Interviewer: A tyrosine sits on a strand of our target, a DUF4286 family protein, in a site that also takes in a helix and nearby loops. The target's sequence is: MQKFGYSFPIDPEKVEDWLNFVKEIKHNRSEEFSQMHARIGVYKESWYLQQRNNTYEVVVYTEAESENFMLNFKNDHSDFSNWFRAQVAKFQTIDLDTEIEMPQLVLDWNS

The starting minibinder, 92 residues long, is: SEEEAAREIEREIDEVFDSFTGTISIAELEELLELAKAVAGRLPGASVEVSTNAMPLKSDPNAVAVVVDVKGTDANGRLLFEVLSAHRVRLN

Backbone model:
């Protein structure tokens, strides 16, 4: 089991739509969301919205079997995953075919 | 259960947020905040905090984006629920 932290900026103009996307997952598609995470080897995930000055960032904490979870996500072609990627594309200008360098873990404390 | 009650409160708060659509006035924002706080206050034992954060909009200098955060904690400070929304608010 490995721990990952990453973030991406979100345009303030799009925060409302992003929160509506979160609500859709929480209220209507939570089982499909859970099934996708199980298929790609993710055990836990938390999403945070952080304001910094005049910008917003989505901060993500992920616990996964390995760093392959991103490749597994890219290759998951369920109807839900296709919808999910289309939604994420609305909020990011990131080319999903481009490998994103993950932040390095520098301190891992557990109680 | 307490968890089921918290999930129901979250849905009700989201219904309040969803009833305010498009660009809203400052008075409508105040009504939104009061309604959300009232709904959140229905959960027994919850200490409720409602906060806002405003950010200028490049597309409209006469409006701001306001993120609303409705948060409930128990007597020990444990998080029971937290619901966020964003609204475009007309300044005048």

How do the two meet?

Designer: All structures and outcomes here are computed, and no experiment supports them. That tyrosine is target Y56, and the binder's M55 and V67 lie against it. The binder's third strand covers target V15, E16, L19 and L49, while its loop at 57 to 59 meets target E13. On its first helix, D14 and D18 pair with target K23.

Interviewer: Each mutant of the binder is compared with the incumbent, the best design so far. What is your verdict on R11K+D14Q+L57R?

Designer: Very unfavourable; predicted binding drops sharply. Binder D14 loses the charge that pairs with target K23, and a leucine resting on target E13 becomes arginine. Binder R11 only grazes target H27 to begin with. The mutant has no reliable placement, and no single mutation can be blamed.

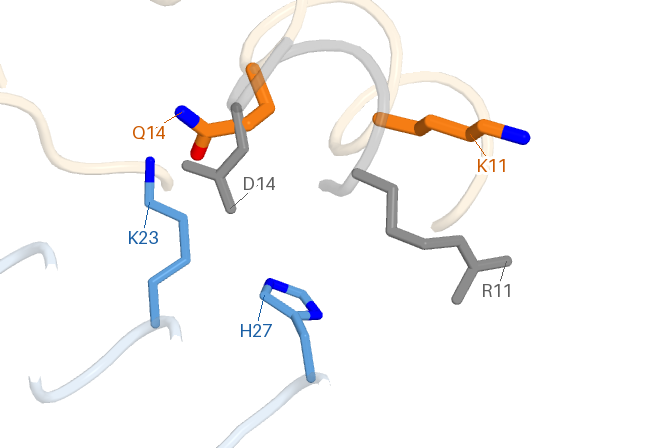
Binder D14Q and R11K near target K23 and H27, with old side chains gray, new ones orange and target residues blue. Each close-up shows one of several predicted models, with close polar atoms joined by dashes; the discussion ignores those that don't recur across predictions.

Interviewer: Does E10D+L84K raise, lower or preserve binding?

Designer: It lowers predicted binding greatly. Binder E10 hardly reaches target K26, but L84 sits against target L19 and L49. Putting a charge between two leucines is a plausible cause, although the mutations come together and the new arrangement is uncertain.

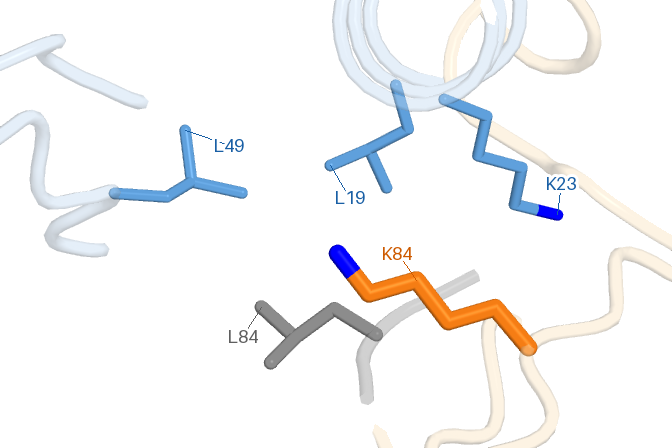
Binder L84K, overlaid on the earlier design's pose, with target L19, K23 and L49.

Interviewer: With D14E+D18E+N53Y, would the binder hold on more firmly?

Designer: No, less firmly, by prediction. Both acids that pair with target K23 keep their charge but lengthen, and the asparagine against target Q51 becomes a bulky ring. Reach or crowding could matter, but there is no dependable complex to show which.

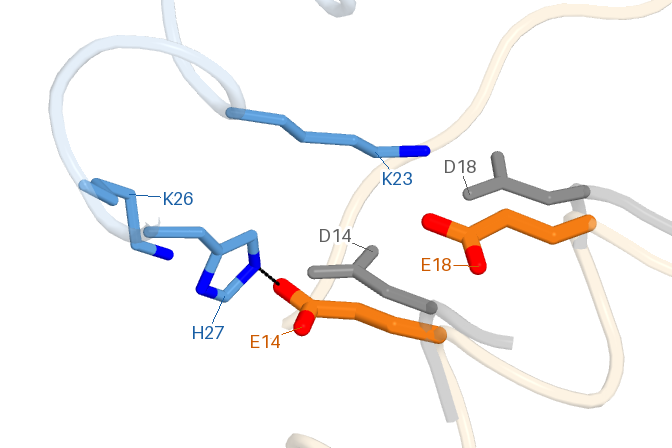
Binder D14E and D18E beside target K23, K26 and H27.

Interviewer: How do you judge A65N?

Designer: Neutral; predicted binding is flat. The alanine, on the binder's second strand, just brushes target P12. Asparagine adds faint contact with target V15 and Y56, while binder D14 loses its salt bridge to target K23. The starting design remains the incumbent.

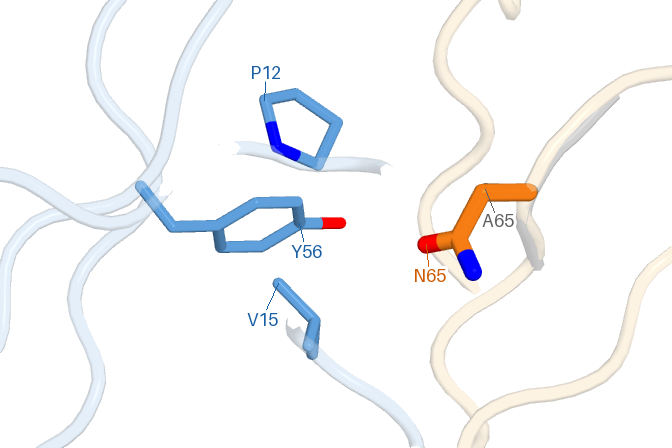
Binder A65N with target P12, V15 and Y56.

Interviewer: Which way does F17Y+K58R move binding?

Designer: Far down, in the prediction. Binder F17 only skims target K23, and binder K58 makes a backbone hydrogen bond with target E13. Both mutations look mild, yet the mutant finds no convincing position on the target. The contacts don't explain it.

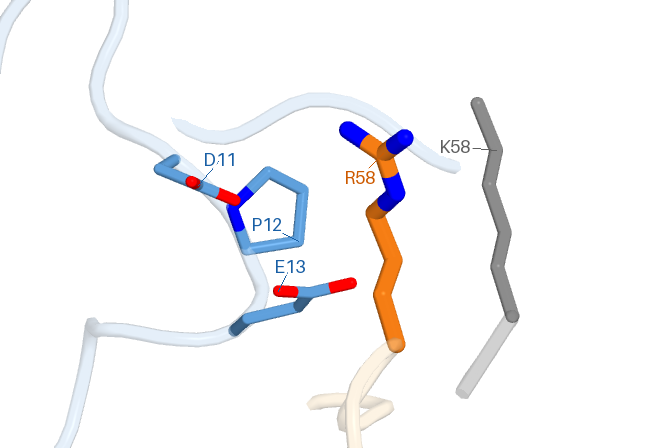
Binder K58R near target D11, P12 and E13.

Interviewer: Would D14E+P56L+L57Q give a firmer hold?

Designer: No, a weaker one is expected. Binder E14 keeps the hydrogen bond to target H27, but its salt bridge moves from target K23 to K26. In the binder's loop, position 56 loses its faint touch on target N54, and Q57 only grazes target P12 and E13. A looser loop may be the cost.

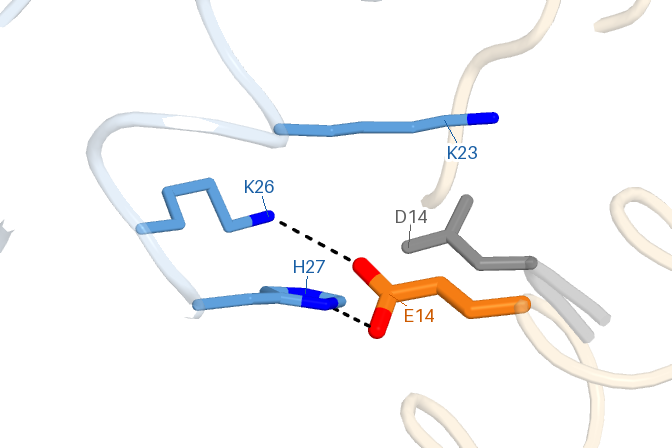
Binder D14E among target K23, K26 and H27.

Interviewer: What verdict does R11Y+N53H+A65R get?

Designer: Unfavourable; computed binding goes down. In the incumbent, binder N53 leans on target Q51, while R11 and A65 scarcely reach target H27 and P12, respectively. A long arginine might crowd the strand, but the mutant's placement is too uncertain to tell.

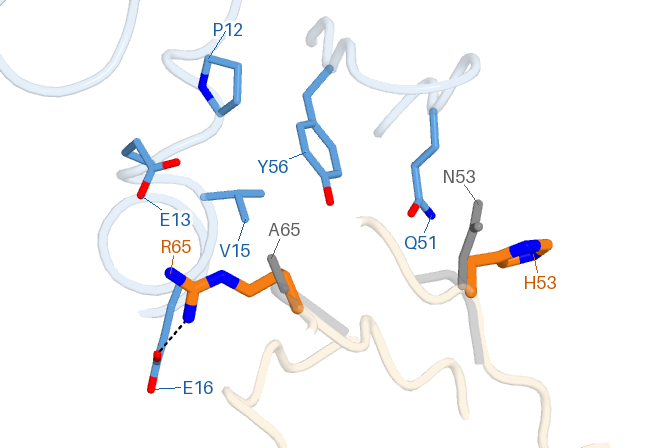
Binder A65R and N53H with target P12, V15, Q51 and Y56 among the surrounding residues.

Interviewer: Does L57I raise, lower or preserve binding?

Designer: It preserves it, as modelled. Either isomer rests on target E13. Binder A65 settles against target P12, while target E13 loses its backbone hydrogen bond with binder S59 and its salt bridge with binder R88. The mutation is not kept.

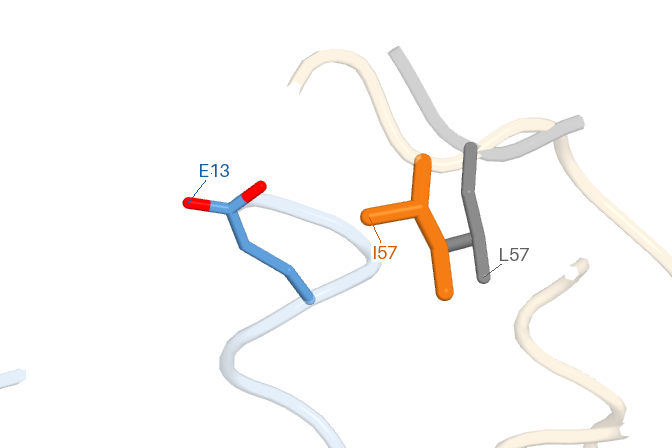
Binder L57I beside target E13.

Interviewer: Would M55R tighten the grip?

Designer: No, the predicted grip is far weaker. This methionine on the binder's first strand touches target P12, Q51, N54, T55 and Y56. With arginine, no trustworthy complex emerges. This mutation comes alone, which suggests that the spot beside the target's proline and tyrosine rings tolerates a long, charged side chain poorly.

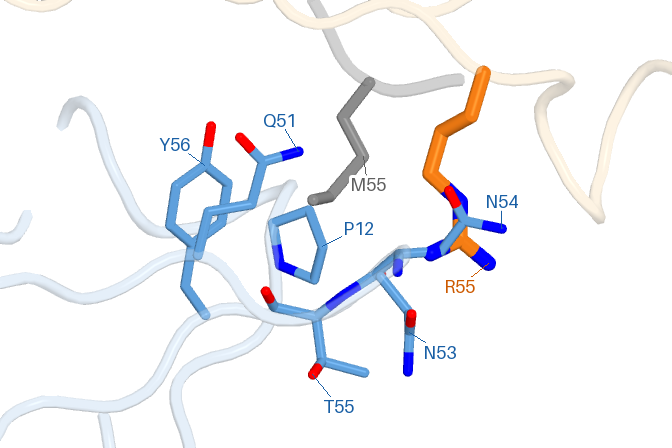
Binder M55R, overlaid on the earlier design's pose, near target P12, Q51, N54, T55 and Y56.

Interviewer: Your verdict on F17L?

Designer: Neutral; expected binding hardly moves. Both side chains only skim target K23, so the position seems peripheral. Contacts appear elsewhere, including a hydrogen bond from binder N53 to target Y56, but the incumbent stays.

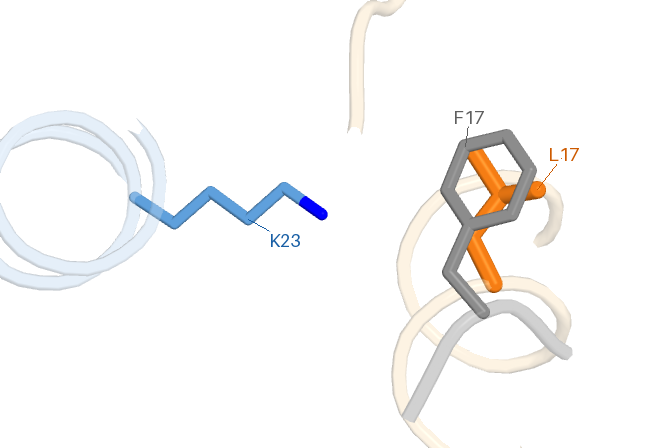
Binder F17L next to target K23.

Interviewer: Is binding raised, lowered or preserved by M55R+P56R+V67T?

Designer: Lowered, in the prediction, with no clear binding arrangement. Arginine again replaces the binder's well-packed methionine, which may be enough. The mutant also loses a proline grazing target N54 and makes the residue facing target Y56 more polar, and those effects can't be separated.

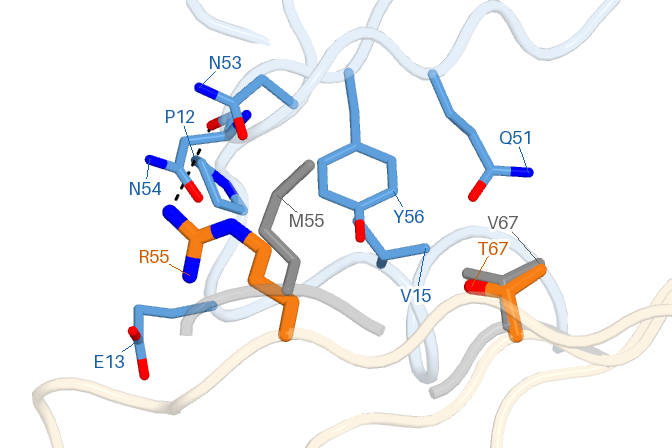
Binder M55R and V67T near target P12, V15, Q51, N54 and Y56.

Interviewer: With A65S, would the binder hold on more firmly?

Designer: Yes, more firmly, by prediction, and this becomes the incumbent. Serine keeps the light touch on target P12 and adds one on target V15. It offers a hydroxyl with little extra bulk, but no new hydrogen bond appears, so the contacts leave the gain unexplained.

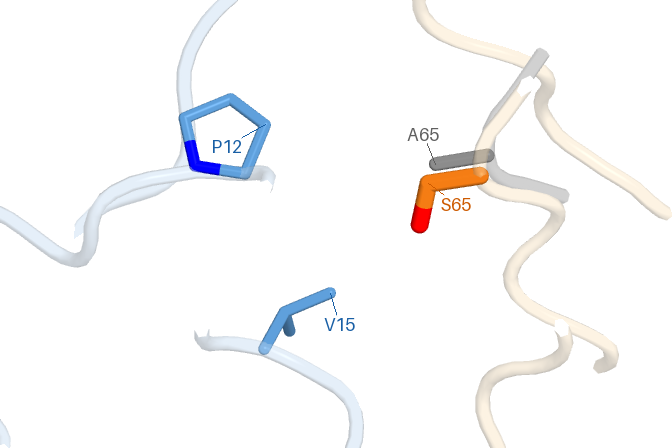
Binder A65S with target P12 and V15.

Interviewer: On that incumbent, how do you judge S65P?

Designer: Very unfavourable; modelled binding falls steeply. Proline actually gains packing and a backbone hydrogen bond with target Y56, and other packing appears nearby, though binder N53 loses a hydrogen bond to target Q51. That hardly accounts for the fall. Proline lacks an amide hydrogen and restricts the backbone, so it may strain the binder's strand. Serine stays.

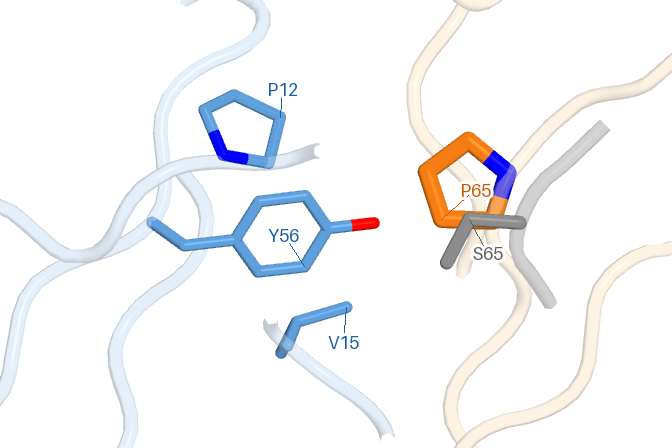
Binder S65P with target P12, V15 and Y56.

Interviewer: Does D14Y+K58R raise, lower or preserve binding?

Designer: It raises predicted binding, and both mutations carry forward. Binder Y14 gives up the salt bridge to target K23, but lies against K23 and H27 and hydrogen-bonds to target K26. Binder R58 keeps the backbone bond to target E13, packs against it, and adds a salt bridge to target D11.

A ring suits the long hydrocarbon stem of a lysine, and arginine suits an acidic loop, so either could help. Since K58R fares badly alongside F17Y, its company appears to matter.

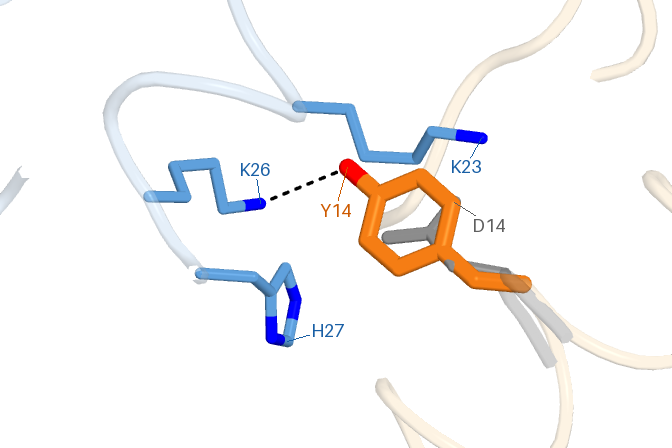
Binder D14Y beside target K23, K26 and H27.

Interviewer: Would N53M+M55A+E82Y make the hold firmer?

Designer: Yes, firmer in the model, and all three join the incumbent. Binder M53 spans target L49, Q50, Q51 and Y56, where asparagine rests on Q51 alone. Binder A55 gives up target Q51 and N54, keeps P12, T55 and Y56, and gains a backbone hydrogen bond to Y56. Binder S65 now hydrogen-bonds to that tyrosine too.

Binder Y82 turns a faint touch on target K26 into packing and a backbone bond, though binder R11 lets go of target H27 and Y14 loses its bond to K26. Moving bulk from 55 to 53 may let the strands draw closer, but no mutant isolates that.

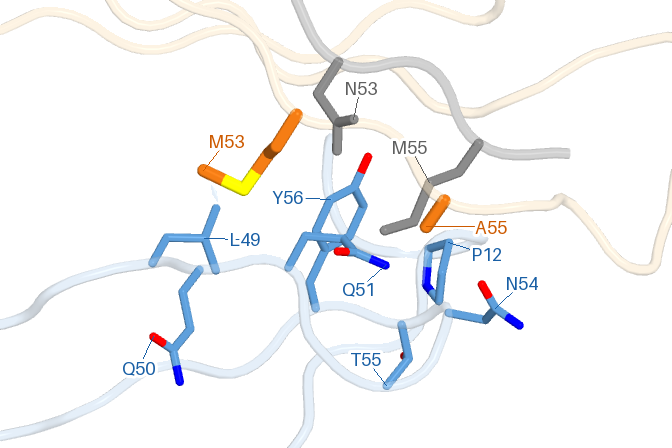
Binder M55A and N53M with target P12, L49, Q50, Q51, N54, T55 and Y56.

Interviewer: What is the verdict on L57Y+V66A?

Designer: Strongly unfavourable; computed binding drops a long way, and the placement becomes unreliable. Binder L57 now fits against target P12 and E13, where tyrosine may be too large. Binder V66 scarcely meets target Y56, but alanine could weaken the binder's own strand. Neither is kept.

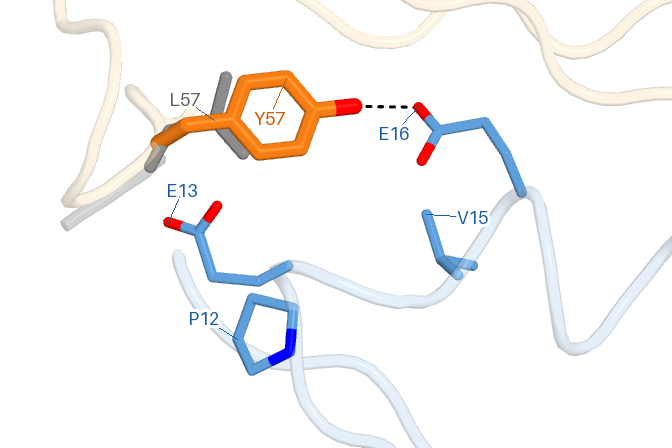
Binder L57Y near target P12, E13, V15 and E16.

Interviewer: Does A55P+S65L raise, lower or preserve binding?

Designer: It lowers predicted binding severely. Both positions lose their hydrogen bonds to target Y56. Binder P55 is left against target N54, L65 rests on target V15 and Y56, and M53 slips off target L49 and Q50. New hydrogen bonds elsewhere don't compensate. Proline has no backbone donor and leucine no hydroxyl, so the pairing around the tyrosine probably suffers.

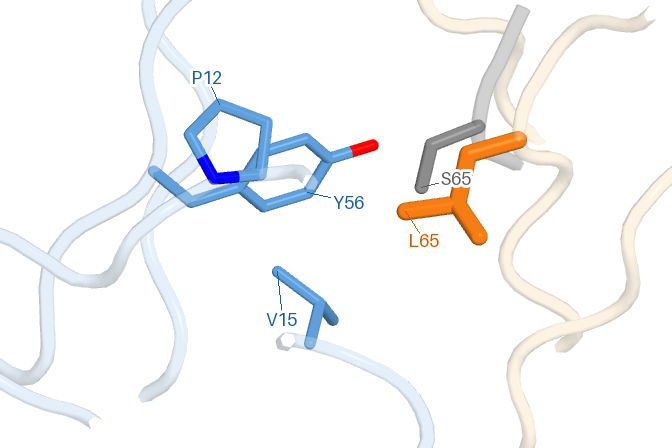
Binder S65L with target P12, V15 and Y56.

Interviewer: Which design comes out best overall?

Designer: The one carrying D14Y+N53M+M55A+K58R+A65S+E82Y. It is predicted to bind far better than the start, with a confidently modelled interface. Its sequence is: SEEEAAREIEREIYEVFDSFTGTISIAELEELLELAKAVAGRLPGASVEVSTMAAPLRSDPNAVSVVVDVKGTDANGRLLFYVLSAHRVRLN

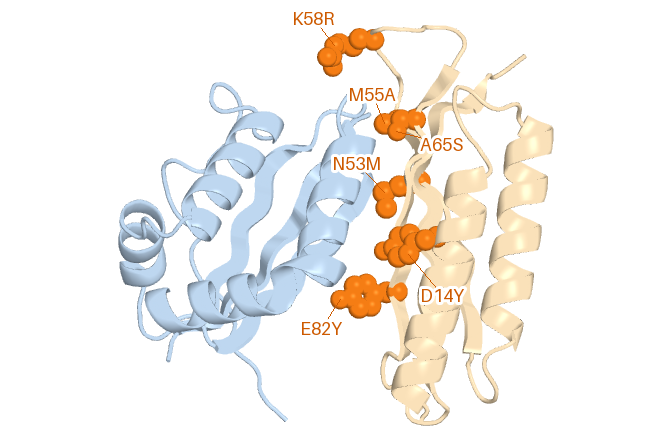
The whole final complex, with the target pale blue, the binder pale orange and side chains that differ from the start as orange spheres.

Interviewer: What does this target want from a binder?

Designer: The predictions favour close packing and hydrogen bonding around target Y56, with methionine at binder position 53, alanine at 55, serine at 65 and valine at 67. Next to that, they favour hydrophobic cover, with binder L84 on target L19 and L49, and binder A86 on target V15.

At the target's loop, D11 to E13, the favoured binder offers L57 for packing, S59 for hydrogen bonds, and R58 and R88 for salt bridges. Its tyrosines at 14 and 82 lie along target K23, K26 and H27. Of the retained mutations, only A65S shows its benefit alone; the others are supported as groups.

The predictions argue most directly against arginine at binder position 55 and proline at 65. Less certainly, because they come with other mutations, they discourage lysine at 84, proline at 55, and polar or bulkier replacements for L57.